# Designing a minibinder against CsgC

The target is curli assembly protein CsgC from Sphingomonadales.

Target sequence: MILPSCLAALLLPFASSTVPAMSDLPDALTLEVRQQGDTLEIQLIGDSPRTQQVSYLLEVTGQSSSRHRGKTTLAAHARTVLSTVRTTPGKSWCVRLLAEEEGREPYEILEGSCDAEG

Starting binder: MRIRIRLDDVDIEIEITFDDDGVTVRIRFEDDDDGETYYLYIPLRDGDEFEDEFNYPDGTRVEFEIEYEDDTVTVYIYINDDDDEFRLRIRIRR

Folding the sequences together gives this model.
Amino acid sequence: MILPSCLAALLLPFASSTVPAMSDLPDALTLEVRQQGDTLEIQLIGDSPRTQQVSYLLEVTGQSSSRHRGKTTLAAHARTVLSTVRTTPGKSWCVRLLAEEEGREPYEILEGSCDAEG
Amino acid sequence: MRIRIRLDDVDIEIEITFDDDGVTVRIRFEDDDDGETYYLYIPLRDGDEFEDEFNYPDGTRVEFEIEYEDDTVTVYIYINDDDDEFRLRIRIRR
Repeated sequence: MILPSCLAALLLPFASSTVPAMSDLPDALTLEVRQQGDTLEIQLIGDSPRTQQVSYLLEVTGQSSSRHRGKTTLAAHARTVLSTVRTTPGKSWCVRLLAEEEGREPYEILEGSCDAEG
Repeated sequence: MRIRIRLDDVDIEIEITFDDDGVTVRIRFEDDDDGETYYLYIPLRDGDEFEDEFNYPDGTRVEFEIEYEDDTVTVYIYINDDDDEFRLRIRIRR
């Protein structure tokens, strides 16, 4: 018996996770960070299994700094680029996302040379 | 639609472009040839609110706020440094 089929069965819509508790859902907000030369590009991605309002704070720190704060509604099952930020923060930078979804505790995503982990 | 704003205290070019889907903001500082550039694109839907702050290394701060309500986009721009400040409000009906 091949276990790959059992893993695929876990992906089937009839697995017990069709209506999971909020804390079990993957984070609806994620970052894609790219560096091209001196330019740092950050895309804030929304991808939610449910329609919900979200709020966020996106900080980029370095030689310059920026904060981008927003509030918007995610449509269920629609991967969306919620914002695109490009900046030139120097060689040492940190990108911090503080995110809040309905019914979940706020969470944080860090990229780059942040103090949180190495 | 494009709006170009030129402010005197520091040569700061702010370009704001609106389309049917969203708004693009570009900030360029001209106190050196390749000055800091800040780019933001956000889709806008009715009821959305955005607040942004950019701090240039010389101490200049650009703040802007974007609100979409009742088919009107309002952009507030506030720029300051140690001695000077500037404010601008832009309203655009879609």

Every structure here is a computed model, and every binding outcome is a prediction rather than a measurement.

## F50M/E53D/P57D

On binder strand 5, F50 rests against target H68 and G70, and E53 pairs backbones with target R67. Loop residue P57 touches target Q63 and S64. What do these substitutions do to affinity?

Result: They sharply reduce predicted affinity. M50 trades G70 for target Y56, D53 keeps its pairing, and D57 loses S64. Removing the rigid proline may loosen this end of the interface.

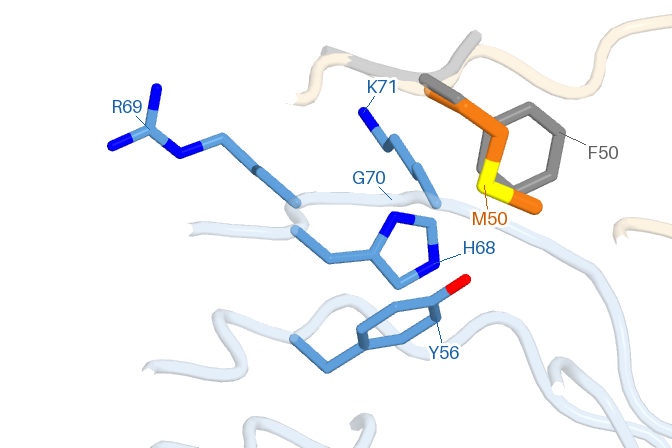
F50M near target Y56, H68 and G70, with the old side chain gray, the new one orange and target residues blue. Each close-up shows one of several predicted models, with close polar atoms joined by dashes; the discussion ignores those that don't recur across predictions.

## E36K/L40S/D52A

On binder strand 4, E36 hydrogen-bonds to target S64 and T88, and L40 leans on target H68. Binder D52 hydrogen-bonds to that histidine. Is this mutant worth synthesizing for tighter binding?

Result: No, it is predicted to bind worse. K36 finds no lasting partner, S40 leaves H68, and A52 touches it without a hydrogen bond. Any of these losses could contribute.

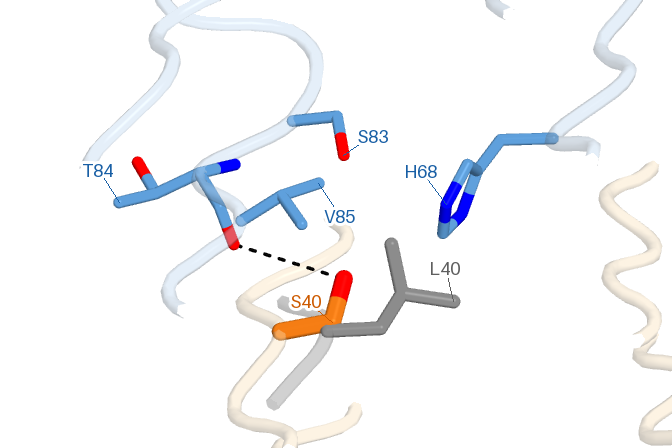
L40S beside target H68, S83 and T84.

## Y38E/D52L/E53D

Binder Y38, on strand 4, lies against target S66 and V85, while D52 and E53 meet target H68 and R67. What is this trio likely to do to binding?

Result: Diminish it, in the model. E38 hydrogen-bonds to target T87, L52 contacts H68, and D53 forms a salt bridge with R67. These apparently cannot replace the aromatic ring's broad contact.

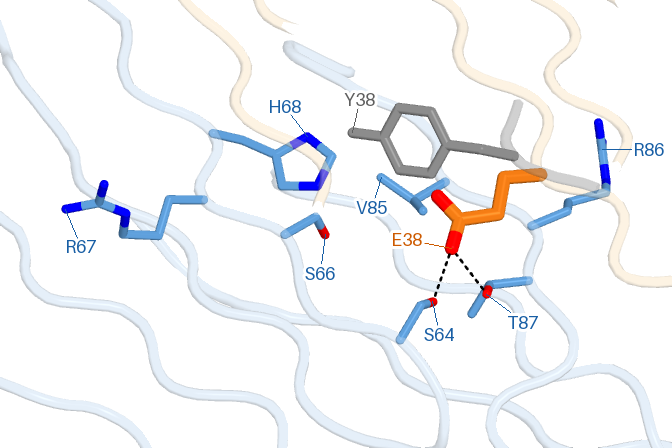
Y38E among target S66, V85 and T87.

## I42V/F50M/F54Y

Binder I42, on strand 4, touches target S83. On strand 5, F50 covers target H68 and G70, and F54 covers S64 and S66. How does this mutant affect recognition?

Result: Predicted recognition is essentially the same. V42 keeps S83, M50 keeps H68, and Y54 hydrogen-bonds to S64. Since F50M is tolerated here, it seems unlikely to explain the first mutant's drop alone.

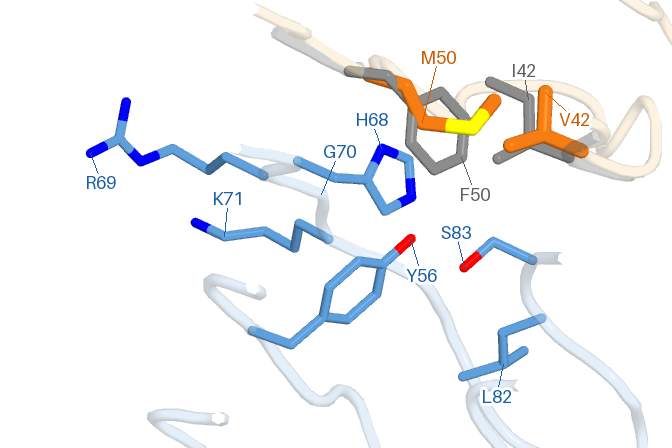
F50M and I42V near target H68, G70 and S83.

## D32R/Y38N

Binder loop residue D32 has no stable target contact, while Y38 meets target S66 and V85. If the budget covers only improvements, does this pair qualify?

Result: It doesn't; predicted binding goes down. R32 stays unengaged, and N38 hydrogen-bonds to target T87 but abandons both former partners. Again, a smaller polar residue seems a poor replacement for the ring.

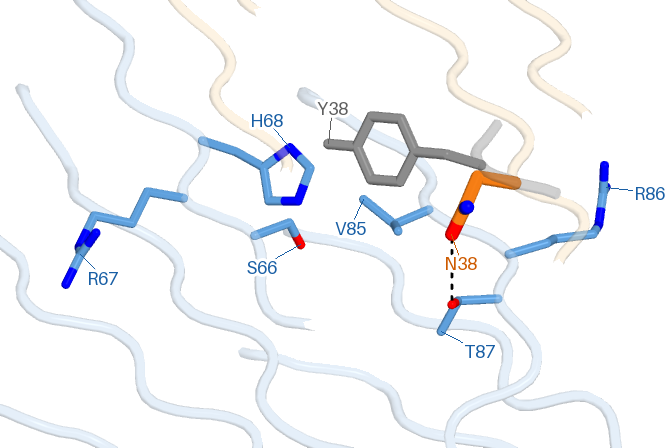
Y38N near target S66, V85 and T87.

## Y39E/F54Q

Binder Y39, on strand 4, lies over target T84 and R86 and pairs backbones with R86. F54 touches target S64 and S66. Does this mutant outperform the starting design?

Result: Yes, it is predicted to bind better and becomes the best design so far. E39 keeps the pairing, Q54 touches S66, and binder T37 gains a backbone bond to target T88. Glutamate may complement the positive R86, though no salt bridge appears, and glutamine may suit the polar serines. Neither substitution is tested alone.

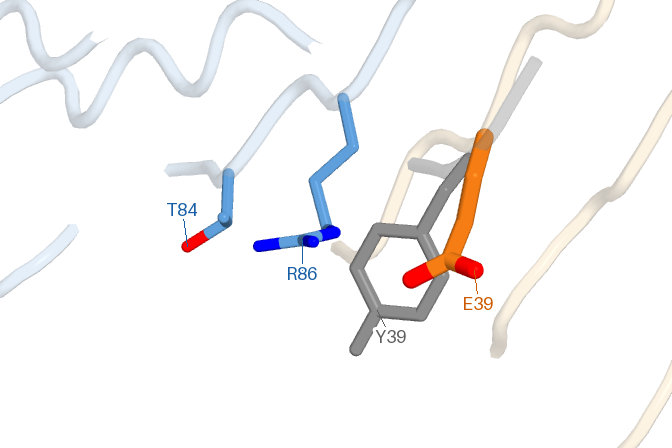
Y39E beside target T84 and R86.

## F50W/E51Y/E53P

On binder strand 5, F50 contacts target H68 and G70, while E51 and E53 pair backbones with target R69 and R67. What happens to affinity?

Result: Predicted affinity falls steeply, and the model cannot place the binder reliably. Proline lacks the backbone NH used in strand pairing, making P53 a suspect, though the two bulkier rings may also interfere.

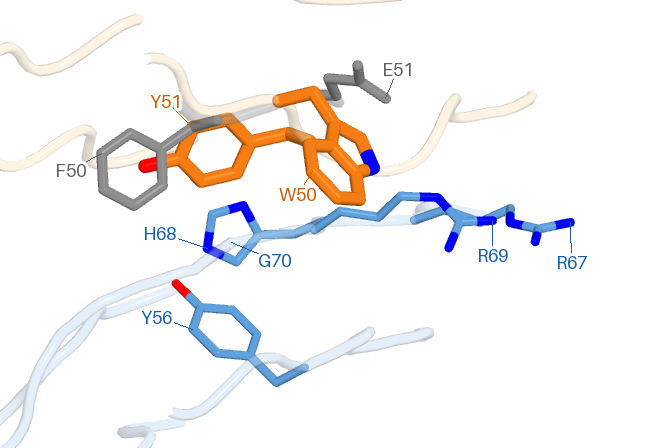
F50W and E51Y, laid onto the earlier design's pose, near target H68, R69 and G70.

## T37I/D48E/D52L

Binder T37, on strand 4, bonds through its backbone to target T87 and T88. On strand 5, D48 only grazes target K71 and T72, and D52 hydrogen-bonds to H68. Is this mutant worth making?

Result: Yes, predicted binding improves, and these substitutions join Y39E/F54Q in the best design so far. I37 keeps the backbone bonds, the longer E48 hydrogen-bonds to T72, and L52 rests on H68. Binder Y38 adds contact with target V60 and a hydrogen bond to S66. The credit cannot be divided, but D52L's earlier setback probably came from its companions.

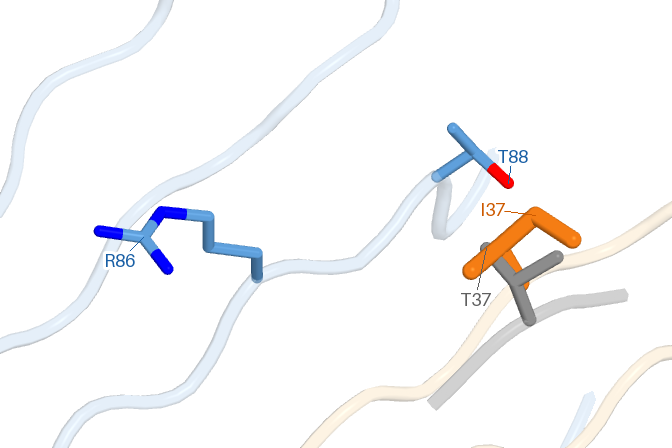
T37I near target R86 and T88.

## E36G/E49R

Binder E36 hydrogen-bonds to the side chain and backbone of target S64. E49, on strand 5, brushes target R69, G70 and K71. What is this pair likely to do?

Result: Weaken predicted binding. G36 has no side chain to hold S64, and R49 makes little contact. Its positive charge may also be unwelcome near K71.

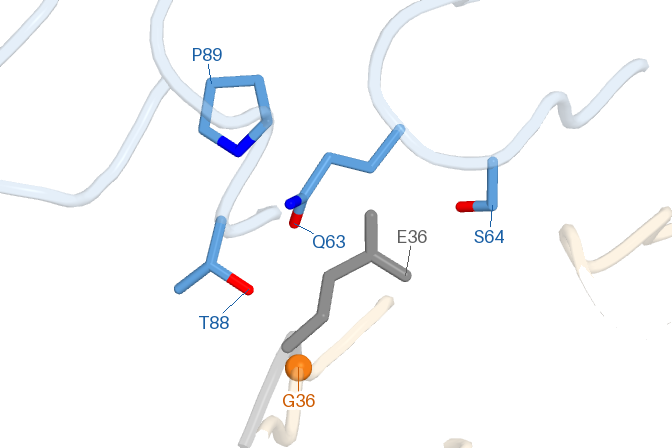
E36G near target Q63, S64 and T88.

## D34E/L52G

Binder loop residue D34 skims target Q63, and L52 sits against target H68. How does recognition respond?

Result: Modelled recognition suffers. E34 has no persistent contact, and G52 scarcely reaches H68. Glycine probably both uncovers the histidine and makes the strand more flexible.

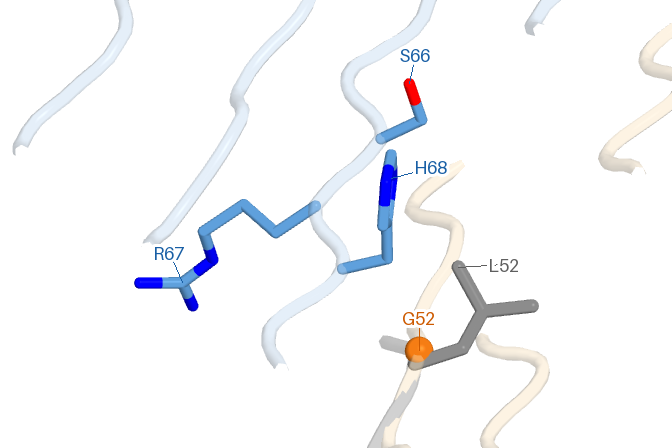
L52G beside target S66, R67 and H68.

## I37V/E39H/L40N

Along binder strand 4, I37 and E39 make backbone bonds to target T88 and R86, and L40 contacts target H68. Does this mutant merit a place in the budget?

Result: No, predicted binding drops greatly. V37 loses its T88 pairing, H39 keeps R86, and N40 leaves H68 for target S83 and V85. Losing both a hydrophobic contact and a negative charge near R86 may be responsible.

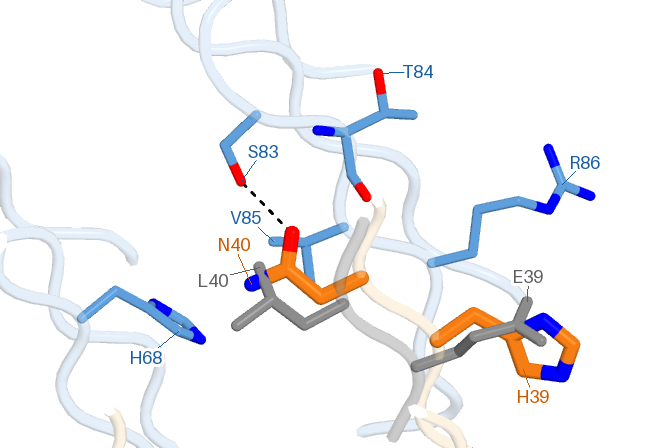
L40N and E39H near target H68, S83, V85 and R86.

## L40E/E51P

Binder L40 touches target H68, while E51 has both backbone pairing and a salt bridge with target R69. Does this mutant beat the best design so far?

Result: No, it is predicted to underperform badly. E40 hydrogen-bonds to H68 and target S83, but burying its charge may be costly. P51 retains a backbone bond to R69, yet loses the salt bridge and may distort the strand.

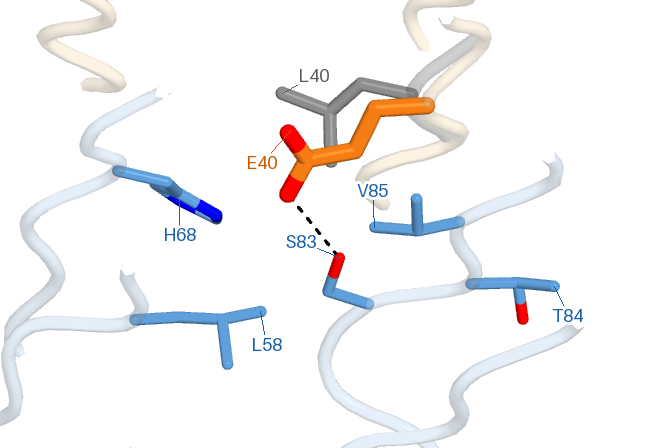
L40E among target H68, S83 and V85.

## P43R/E53I

Binder P43, on strand 4, lightly touches target V81 and L82. E53 pairs backbones and forms a salt bridge with target R67. What do these substitutions do to affinity?

Result: They greatly reduce predicted affinity. The pose shifts, with R43 pairing with target S65 and I53 with T84, so the binder strands swap partners. The proline and salt bridge may have favored the original alignment.

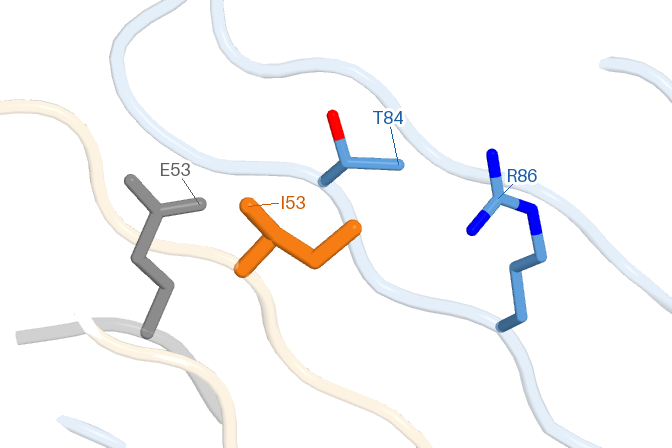
E53I near target T84 and R86, with the old binder laid onto the new pose.

## E36F/E53K

Binder E36 holds target S64, and E53 complements target R67. Is this mutant worth synthesizing?

Result: No, it is expected to bind worse. In a different pose, F36 meets target H68, and K53 pairs with T84, close to the like charge of R86. Removing both acidic anchors plausibly lets the binder move.

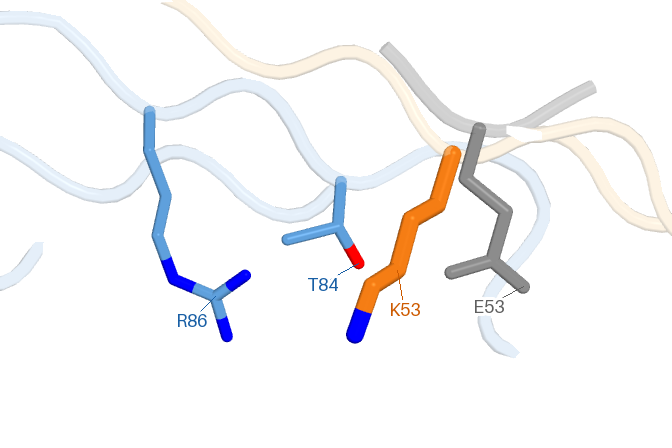
E53K near target T84 and R86, with the old binder laid onto the new pose.

## I42L/P43K/E53I

Binder I42 contacts target H68 and S83, P43 grazes target V81 and L82, and E53 engages R67. What is the likely effect on binding?

Result: Predicted binding diminishes. L42 moves to target S66, K43 pairs with S65, and I53 with T84. This recurring rearrangement suggests that an acid at binder position 53 helps set the alignment.

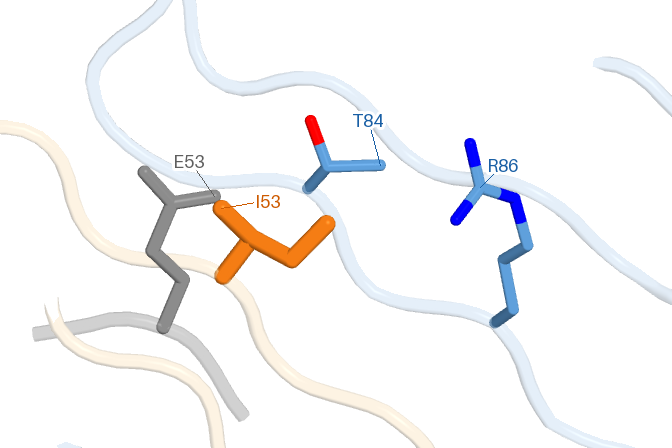
E53I beside target T84 and R86, with the old binder laid onto the new pose.

## I37V/Y38F/R45M

Binder I37 bonds to target T87 and T88. Y38 spans target V60, S66, V85 and T87, hydrogen-bonding to S66. Loop residue R45 hydrogen-bonds to target T72 and T73. How does recognition fare?

Result: It suffers in the prediction. V37 keeps its backbone bonds, but M45 disengages, and F38 retains only its packing against S66 and V85. The missing tyrosine hydroxyl may matter.

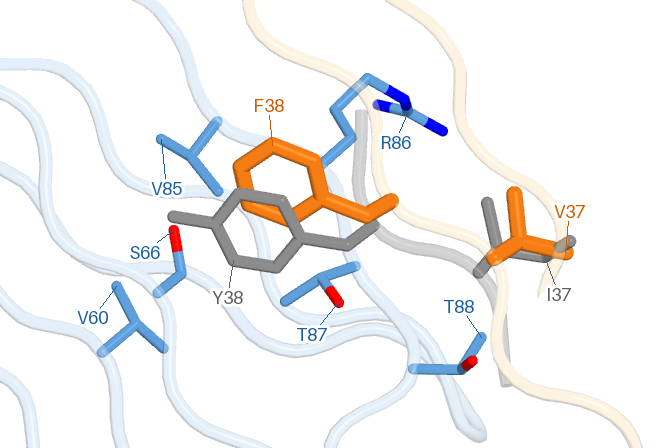
Y38F and I37V near target V60, S66, V85 and T87.

## I42Y/R45E

Binder I42 lies against target H68 and S83, while R45 bonds to target T72 and T73. Does this pair qualify as an improvement?

Result: It doesn't; predicted binding is flat. Y42 keeps both contacts and hydrogen-bonds to target Y56, while E45 disengages. The gain may offset the loss, or R45 may contribute little.

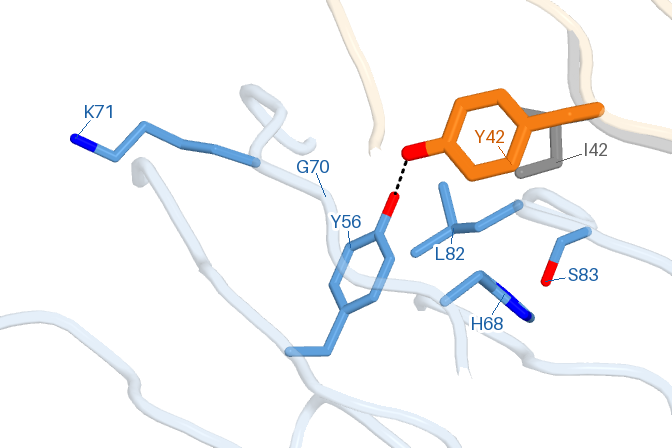
I42Y among target Y56, H68 and S83.

## What this target wants

The overall best design carries T37I/Y39E/D48E/D52L/F54Q. It has a confidently modelled interface and is predicted to bind far better than the start.

Final binder: MRIRIRLDDVDIEIEITFDDDGVTVRIRFEDDDDGEIYELYIPLRDGEEFELEQNYPDGTRVEFEIEYEDDTVTVYIYINDDDDEFRLRIRIRR

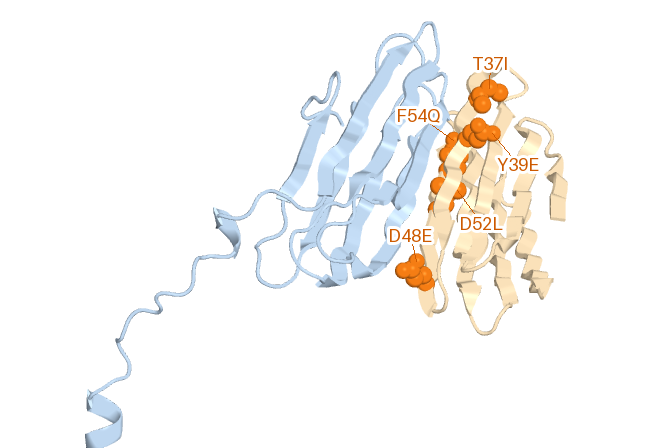
The final complex, with the target pale blue, the binder pale orange and side chains that differ from the start as orange spheres.

The predictions favor two binder strands pairing with exposed target strands: binder positions 37, 39 and 41 with target T88, R86 and T84, and 51, 53 and 55 with R69, R67 and S65.

Between these pairings, they favor tyrosine at binder position 38 and hydrophobic side chains at 40, 42 and 52 around target H68. Glutamates at 39, 51 and 53 suit the target's arginines. Binder E36 and Q54 supply hydrogen bonds to target serines, and E48 to T72. Binder positions 42 and 45 appear more forgiving.

The predictions disfavor smaller polar residues at binder position 38, polar ones at 40, glycine at 36 or 52, proline at 51 or 53, and removing the acid at 53. Because every mutant combines substitutions, these preferences remain inferences.